# Reading a nanobody interface with a bacterial ABM domain-containing protein

The starting design is a 125-residue nanobody that lays its CDR3 loop against helices of the target, a bacterial ABM domain-containing protein. Nothing here is measured: every structure and every effect on binding is a prediction.

Target sequence: MVDNCVSIHPYFVIKPGCSDQFREVCKKFISKTSSEQGCLYYGFSFAGHQAFCREGYVDADAALLHLDNVGVVIQEALQYAEIERLEIHGNADQLDILKEKVAALNPVLFTLEQGFRH

Starting design: QVQLQESGGGLVQAGGSLRLSCTTSGFIDGILMVSWFRQAPGEEREFVGAIRLSDGSTYYADSVKGRFTISRDNAKNTFYLQMNSLKTEDTAVYYCAALGPDSLLYFLPSAYKYWGQGTQVTVSS

Modelled complex:
């Protein structure tokens, strides 16, 4: 069985005094992402000054369309937070499609070898 | 290989307008976007906006949206940044840059291979 899902795992550290501004940016992320047909799930979770986006896409092309769609919102978010770590998970074929196009974000690529998705 | 040259910078009062030009020469084939970045002293280069060559779509940083407009003159291979309602915080060296086919990360300076030399914009109060 081929699972082509690509998930993106951004770990944010919110800058001192920027919690409200970062949360306003999260609303922009959600607004722009909610119309993406290839987005499977999308949401922000918080632990103190840390934030994370739970996000998954049907395939690498959908993940790339998402990054194009929200690129200016990412730029805004970086005024209020830093990305401490970025991971992208997917099967080898899907990672091959996206890896050069996203290299400037310095993601750690995790090759999916075993699993399932209902 | 593409070459980029900015022009049109200068001194302007807050609330004023200025138009920057980016003249391209050489091979533009394979270039996906032309973008504007700016850099204030002691800061990193900041995304201002971009235009996609295939369909003319434009993208703007939130800090300039509604005030700045990017356009293209295909006959002269020139790209414009129209800056209206200028603020003192817009003071920076403005760069144009070209994004090749290997990256889609138009908002990151590190994704760009081709840069102009920059033009100074100073907004006085």
């Amino acid at each position: 069985m081929v699972d082509n899902c690509v998930s993106i795992h951004p770990y944010f550290v919110i800058k001192p005094g920027c919690s409200d501004q970062f949360r306003e940016v999260c609303k922009k992320f959600i607004s722009k992402t909610s119309s993406e047909q290839g987005c499977l799930y999308y949401g922000f979770s918080f632990a103190g000054h840390q934030a994370f986006c739970r996000e998954g896409y049907v395939d690498a092309d959908a993940a790339l369309l998402h990054l194009d769609n929200v690129g200016v919102v990412i730029q805004e978010a970086l005024q209020y937070a830093e990305i401490e770590r970025l991971e992208i998970h997917g099967n080898a074929d899907q990672l091959d499609i996206l890896k050069e196009k996203v290299a400037a974000l310095n993601p750690v690529l995790f090759t999916l070898e075993q699993g399932f998705r209902h | 290989q593409v070459q980029l040259q900015e022009s049109g910078g200068g001194l302007v009062q807050a609330g004023g307008s200025l138009r920057l030009s980016c003249t391209t020469s050489g091979f533009i084939d394979g270039i996906l976007m032309v973008s504007w970045f700016r850099q204030a002293p002691g800061e990193e280069r900041e995304f201002v906006g971009a235009i996609r060559l295939s369909d003319g779509s434009t993208y703007y940083a939130d800090s300039v949206k509604g005030r700045f407009t990017i356009s293209r003159d295909n006959a002269k291979n020139t790209f414009y940044l129209q800056m209206n309602s200028l603020k003192t915080e817009d003071t920076a060296v403005y760069y144009c840059a070209a994004l090749g086919p290997d990256s889609l990360l138009y908002f990151l300076p590190s994704a760009y291979k081709y840069w102009g030399q920059g033009t100074q914009v100073t907004v006085s109060s």

Numbering runs sequentially along each chain, not by an antibody scheme. Binder Leu104, Leu105, Tyr106, Phe107 and Leu108 cover a largely nonpolar surface that includes target Leu64, Leu67, Gly71, Val72, Ile74, Val102, Ala104 and Leu105. The loop also hydrogen-bonds to the backbone of target Lys101. Outside CDR3, binder Phe47 rests on target Val72, while binder Arg52 and Asp62 form salt bridges with target Asp68 and Lys28, respectively.

## Trial 1: Leu105 to Ile and Tyr106 to Pro

Problem: Would the variant with Leu105 to Ile and Tyr106 to Pro be predicted to bind weaker than the starting design, or stronger?

Solution: Far weaker, most likely. Originally, binder Leu105 touches target Val102, Ala104 and Leu105, while binder Tyr106 lies over target Asp68, Gly71 and Val72. The variant cannot be placed reliably. Proline lacks tyrosine's aromatic ring and restricts the backbone, which may matter, but neither change is tested alone.

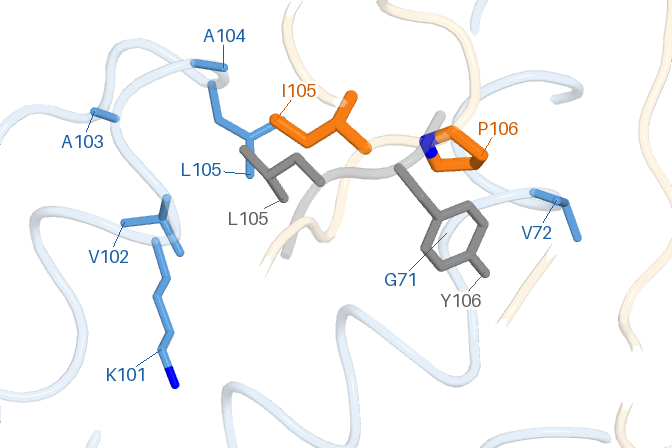
Leu105 to Ile and Tyr106 to Pro, with old side chains gray, new ones orange, and target residues, including Gly71, Val72, Val102 and Leu105, blue. Each close-up shows one of several predicted models, with close polar atoms joined by dashes; a bond that most other predictions lack is treated as absent in the text.

## Trial 2: Ser103 to Tyr and Phe107 to Asn

Problem: Assume Ser103 to Tyr and Phe107 to Asn are introduced. Is binding predicted to drop?

Solution: Yes, it is predicted to drop steeply. In the running best, Ser103 hydrogen-bonds to the backbone of target Lys101, and binder Phe107 covers target Gly71 and Ile74. No dependable arrangement emerges for the variant. Added bulk, lost nonpolar surface or both could be responsible.

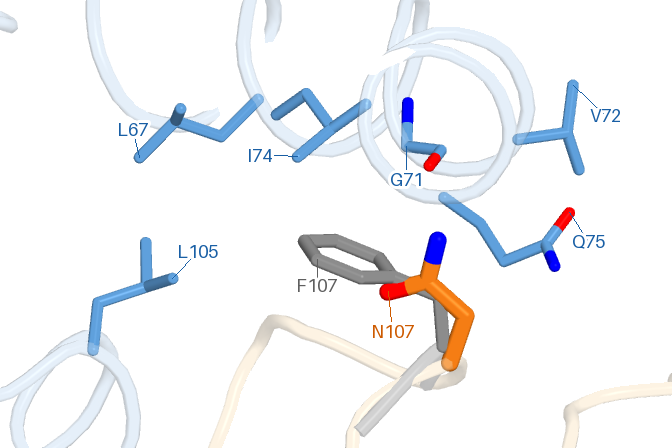
Phe107 to Asn, overlaid on the earlier design's pose, near target Gly71, Ile74 and Gln75.

## Trial 3: Asp102 to Gln

Problem: Does the Asp102 to Gln variant hold on to the target more tightly?

Solution: Seemingly not; its predicted grip stays similar, so Asp102 remains. Glutamine replaces a like-charge encounter with target Glu100 by packing, and keeps the backbone hydrogen bond to target Lys101. That repulsion apparently costs little.

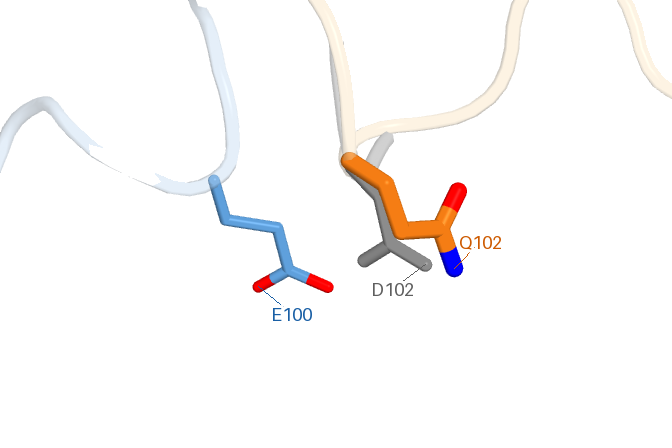
Asp102 to Gln beside target Glu100.

## Trial 4: Phe107 to Gln

Problem: Does Phe107 to Gln cost us anything in binding?

Solution: Yes, much predicted binding is lost. The phenyl ring sits against target Gly71 and Ile74, whereas with glutamine the binder's position becomes uncertain. Glycine leaves a helix surface open, and a flat nonpolar ring probably covers it better than a polar amide.

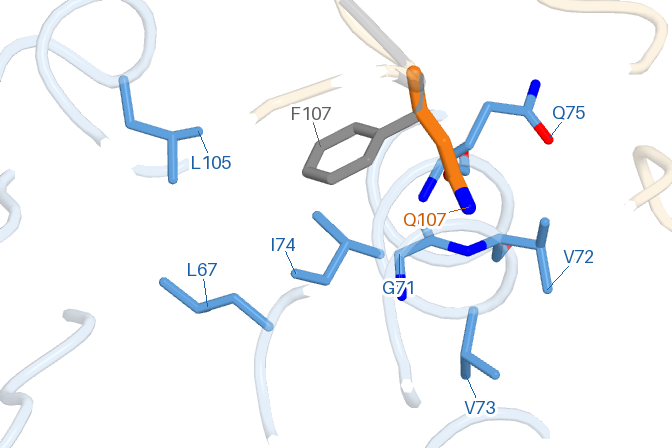
Phe107 to Gln, overlaid on the earlier design's pose, near target Gly71, Ile74 and Leu105.

## Trial 5: Tyr106 to Arg

Problem: What is the expected affinity change for the Tyr106 to Arg variant?

Solution: A large predicted decrease. Tyrosine lies across target Asp68, Gly71 and Val72 and hydrogen-bonds to the Asp68 backbone. The arginine variant finds no convincing placement. A positive charge near that aspartate seems a poor substitute for the ring's fit.

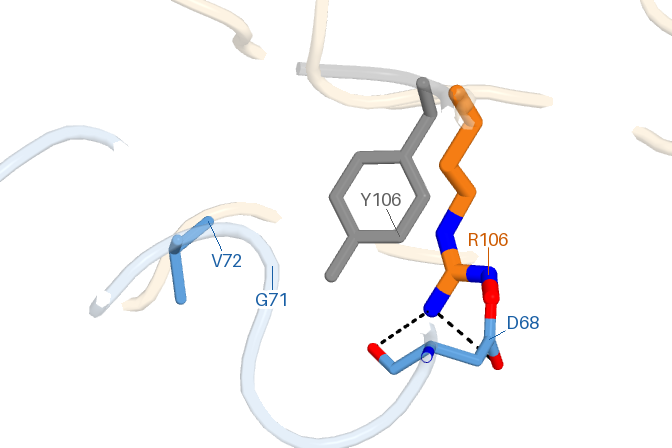
Tyr106 to Arg beside target Asp68, Gly71 and Val72.

## Trial 6: Ser103 to Gly

Problem: Would the Ser103 to Gly variant be predicted to bind weaker than the running best, or stronger?

Solution: Weaker, most likely. Serine hydrogen-bonds to the backbone of target Lys101; the glycine variant's contacts are too uncertain to read. Glycine both removes the hydroxyl and frees the backbone, so a floppier loop could explain the loss.

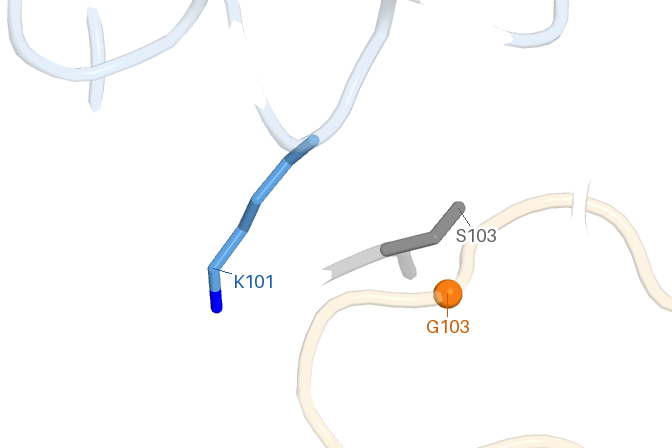
Ser103 to Gly beside target Lys101.

## Trial 7: Leu32 to Asn

Problem: Assume Leu32 to Asn is introduced. Is binding predicted to drop?

Solution: No, it is predicted to rise, and this variant becomes the running best. Neither residue at this CDR1 position touches the target consistently. Elsewhere, binder Phe47 gains contact with target Gln75 and binder Tyr59 with target Asp68, while binder Pro101 and Ser103 lose hydrogen bonds to target Lys101. The effect may be indirect; the contacts do not clearly explain it.

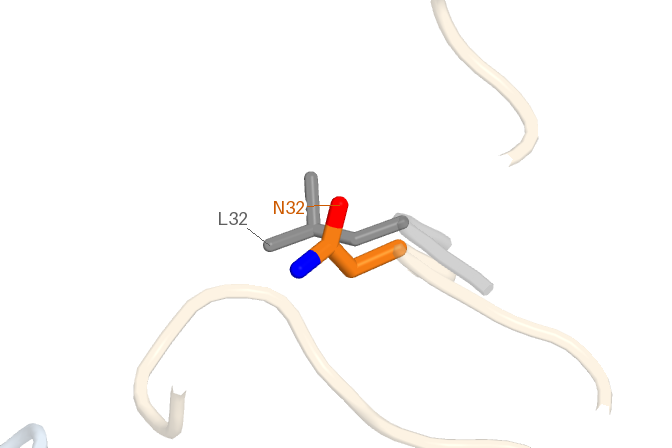
Leu32 to Asn, with no target residue near enough to draw.

## Trial 8: Tyr106 to Phe

Problem: Does the Tyr106 to Phe variant hold on to the target more tightly?

Solution: Seemingly not; its predicted grip loosens sharply. In the running best, tyrosine touches target Asp68, Gly71 and Val72 and hydrogen-bonds to their backbone. Phenylalanine keeps only the packing against Asp68. The side chains differ by just a hydroxyl, which probably anchors the ring along the helix.

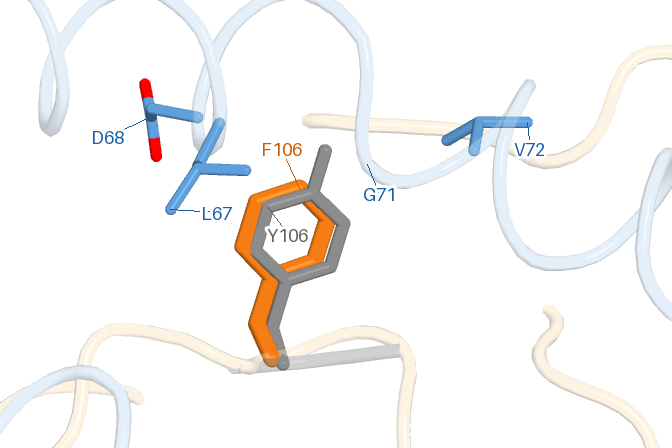
Tyr106 to Phe beside target Leu67, Asp68, Gly71 and Val72.

## Trial 9: Leu104 to Ile

Problem: Does Leu104 to Ile cost us anything in binding?

Solution: No, it gains predicted binding and joins Asn32 in the running best. Like leucine, isoleucine touches target Leu64 and Lys101 and shares a backbone hydrogen bond with the latter. It also reaches target Leu67, and binder Ser103 regains its bond to target Lys101. Branching next to the backbone may help hold the loop in a suitable shape.

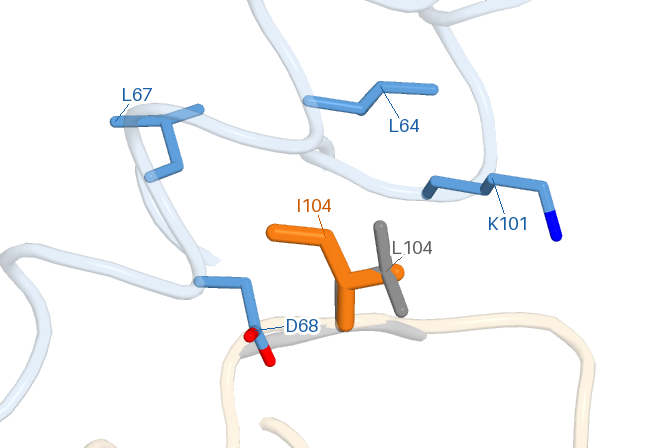
Leu104 to Ile among target Leu64, Leu67, Asp68 and Lys101.

## Trial 10: Ile104 to Glu

Problem: What is the expected affinity change for the Ile104 to Glu variant?

Solution: A large predicted decrease. Glutamate keeps the packing and backbone bond with target Lys101 but loses target Leu64 and Leu67, and binder Ser103 loses its hydrogen bond. The carboxylate also lies close to target Asp68. A negative charge beside both leucines and another acid is probably doubly unfavorable.

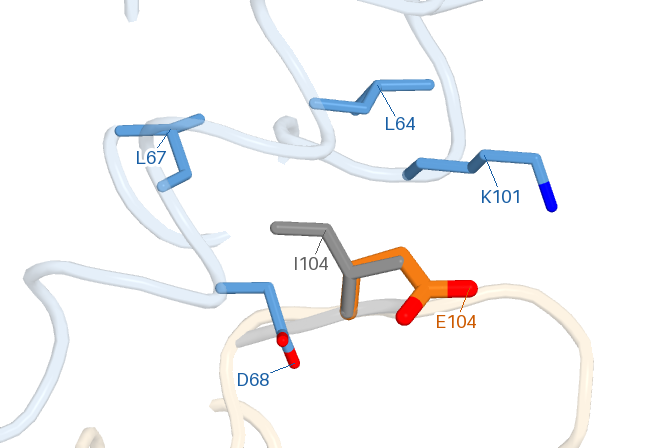
Ile104 to Glu among target Leu64, Leu67, Asp68 and Lys101.

## Trial 11: Pro101 to Lys and Leu105 to Ile

Problem: Would the variant with Pro101 to Lys and Leu105 to Ile be predicted to bind weaker than the running best, or stronger?

Solution: Stronger, most likely, and both changes are carried forward. Before and after, binder position 101 bonds through its backbone to target Lys101, and binder position 105 touches target Val102, Ala104 and Leu105. Binder Phe107 now reaches target Leu105, but binder Ile104 leaves target Leu67, and binder Asp102 and Ser103 lose bonds to target Lys101. These shifts offer no clear explanation, and neither change can take the credit alone.

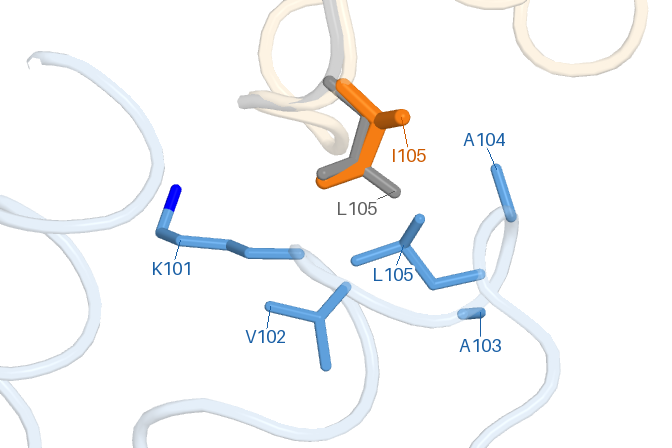
Binder Leu105 to Ile near target Val102, Ala104 and Leu105.

## Trial 12: Ile105 to Phe

Problem: Assume Ile105 to Phe is introduced. Is binding predicted to drop?

Solution: Yes, it is predicted to drop a long way. The ring keeps isoleucine's partners and adds target Leu67. However, binder Ile104 trades target Leu64 for Leu67, and binder Phe107 loses target Leu105, while binder Leu108 picks up target Ala104 and Leu105. The bulk probably displaces its neighbors: new contacts need not mean a better fit.

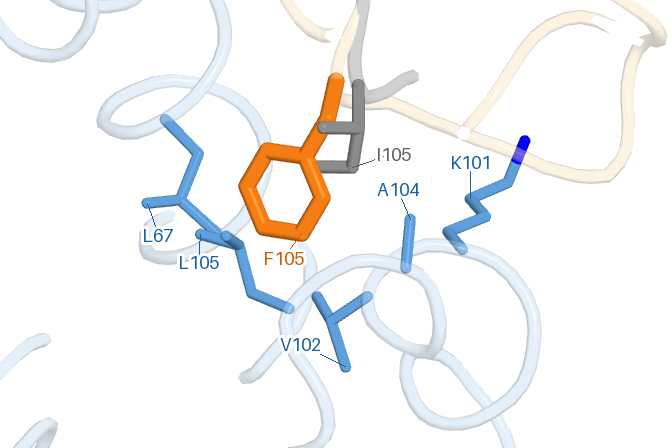
Ile105 to Phe near target Leu67, Val102, Ala104 and Leu105.

## Trial 13: Ile104 to Val

Problem: Does the Ile104 to Val variant hold on to the target more tightly?

Solution: Seemingly not; its predicted grip stays similar, and Ile104 is kept. Valine preserves the packing against target Leu64 and Lys101 and the backbone bond, amid small shifts elsewhere. Both residues are nonpolar and beta-branched, which may matter more than isoleucine's extra carbon.

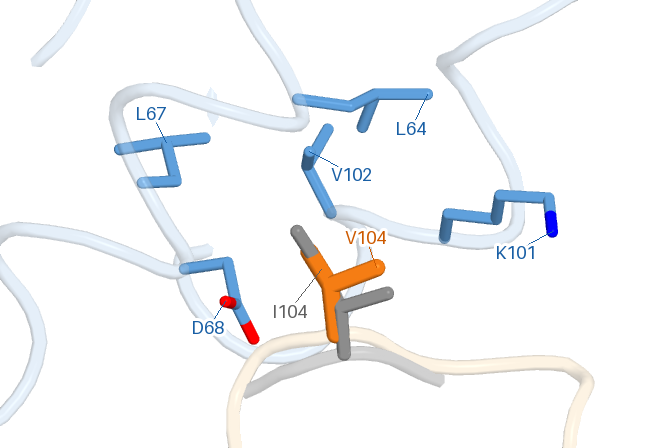
Ile104 to Val near target Leu64, Leu67 and Lys101.

## Trial 14: Tyr106 to Gly

Problem: Does Tyr106 to Gly cost us anything in binding?

Solution: Yes, a great deal of predicted binding is lost. Tyrosine's packing and hydrogen bonds with target Asp68, Gly71 and Val72 vanish, and glycine makes no lasting contact. Binder Tyr59 also loses a hydrogen bond to target Asp68, and binder Phe107 leaves target Leu105, suggesting that Tyr106 supports the surrounding interface.

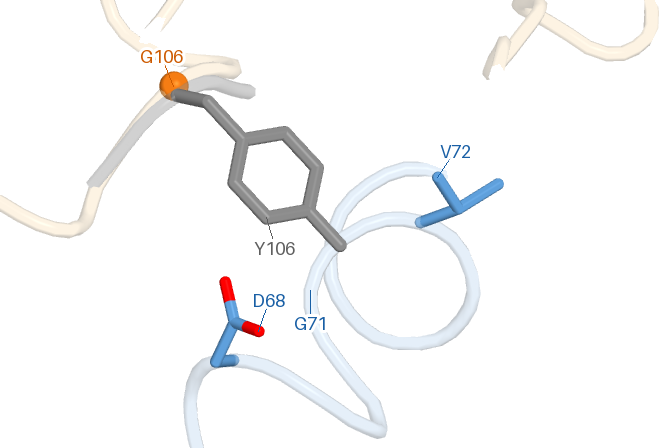
Tyr106 to Gly beside target Asp68, Gly71 and Val72.

## Trial 15: Arg52 to Tyr

Problem: What is the expected affinity change for the Arg52 to Tyr variant?

Solution: A predicted decrease, so Arg52 stays. This CDR2 arginine forms a salt bridge with target Asp68. Tyrosine touches and hydrogen-bonds to the same aspartate, but a neutral partner apparently does not make up for the charge pair.

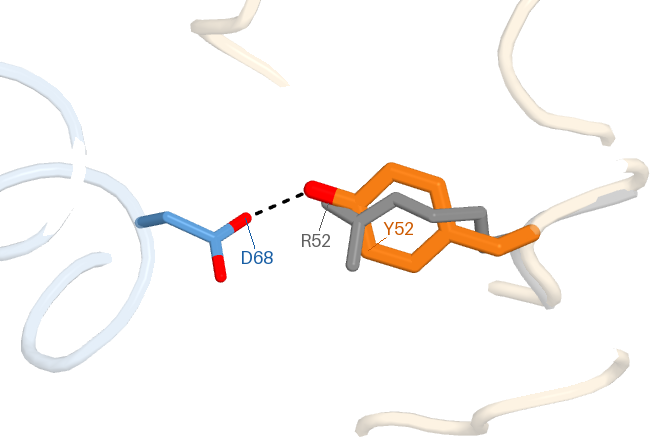
Arg52 to Tyr beside target Asp68.

## The design with Leu32 to Asn, Pro101 to Lys, Leu104 to Ile and Leu105 to Ile

The best of the series is the trial 11 variant, predicted to bind far better than the start, with a confidently modelled interface.

Final design: QVQLQESGGGLVQAGGSLRLSCTTSGFIDGINMVSWFRQAPGEEREFVGAIRLSDGSTYYADSVKGRFTISRDNAKNTFYLQMNSLKTEDTAVYYCAALGKDSIIYFLPSAYKYWGQGTQVTVSS

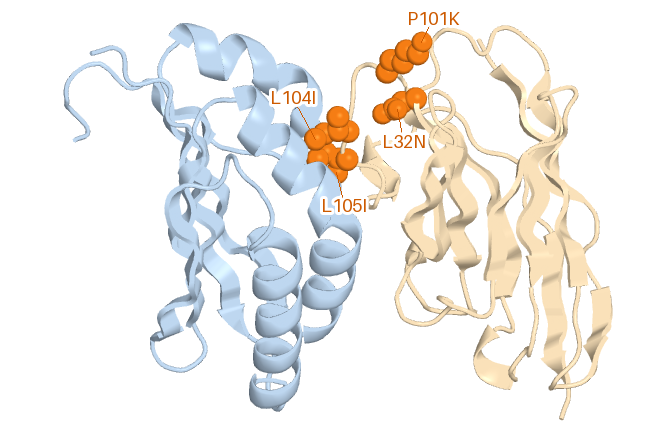
The whole final complex, with the target pale blue, the binder pale orange and side chains that differ from the start as orange spheres.

## What this target wants from a binder

The predictions favor an interface carried by binder positions 104 to 107. Position 104 suits a beta-branched nonpolar residue, isoleucine or valine, against target Leu64 and Lys101. Position 105 suits a medium aliphatic side chain facing target Val102, Ala104 and Leu105. Position 106 calls for tyrosine, hydroxyl included, along target Asp68, Gly71 and Val72, and position 107 for a nonpolar ring over target Gly71 and Ile74.

Around this core, they favor binder Arg52 paired with target Asp68, and asparagine over leucine at binder position 32. Binder Lys101 is supported only together with Ile105.

In the binder, the predictions argue against replacing Tyr106, or placing an acid at 104, a bulky ring at 105, a polar amide at 107 or glycine at 103.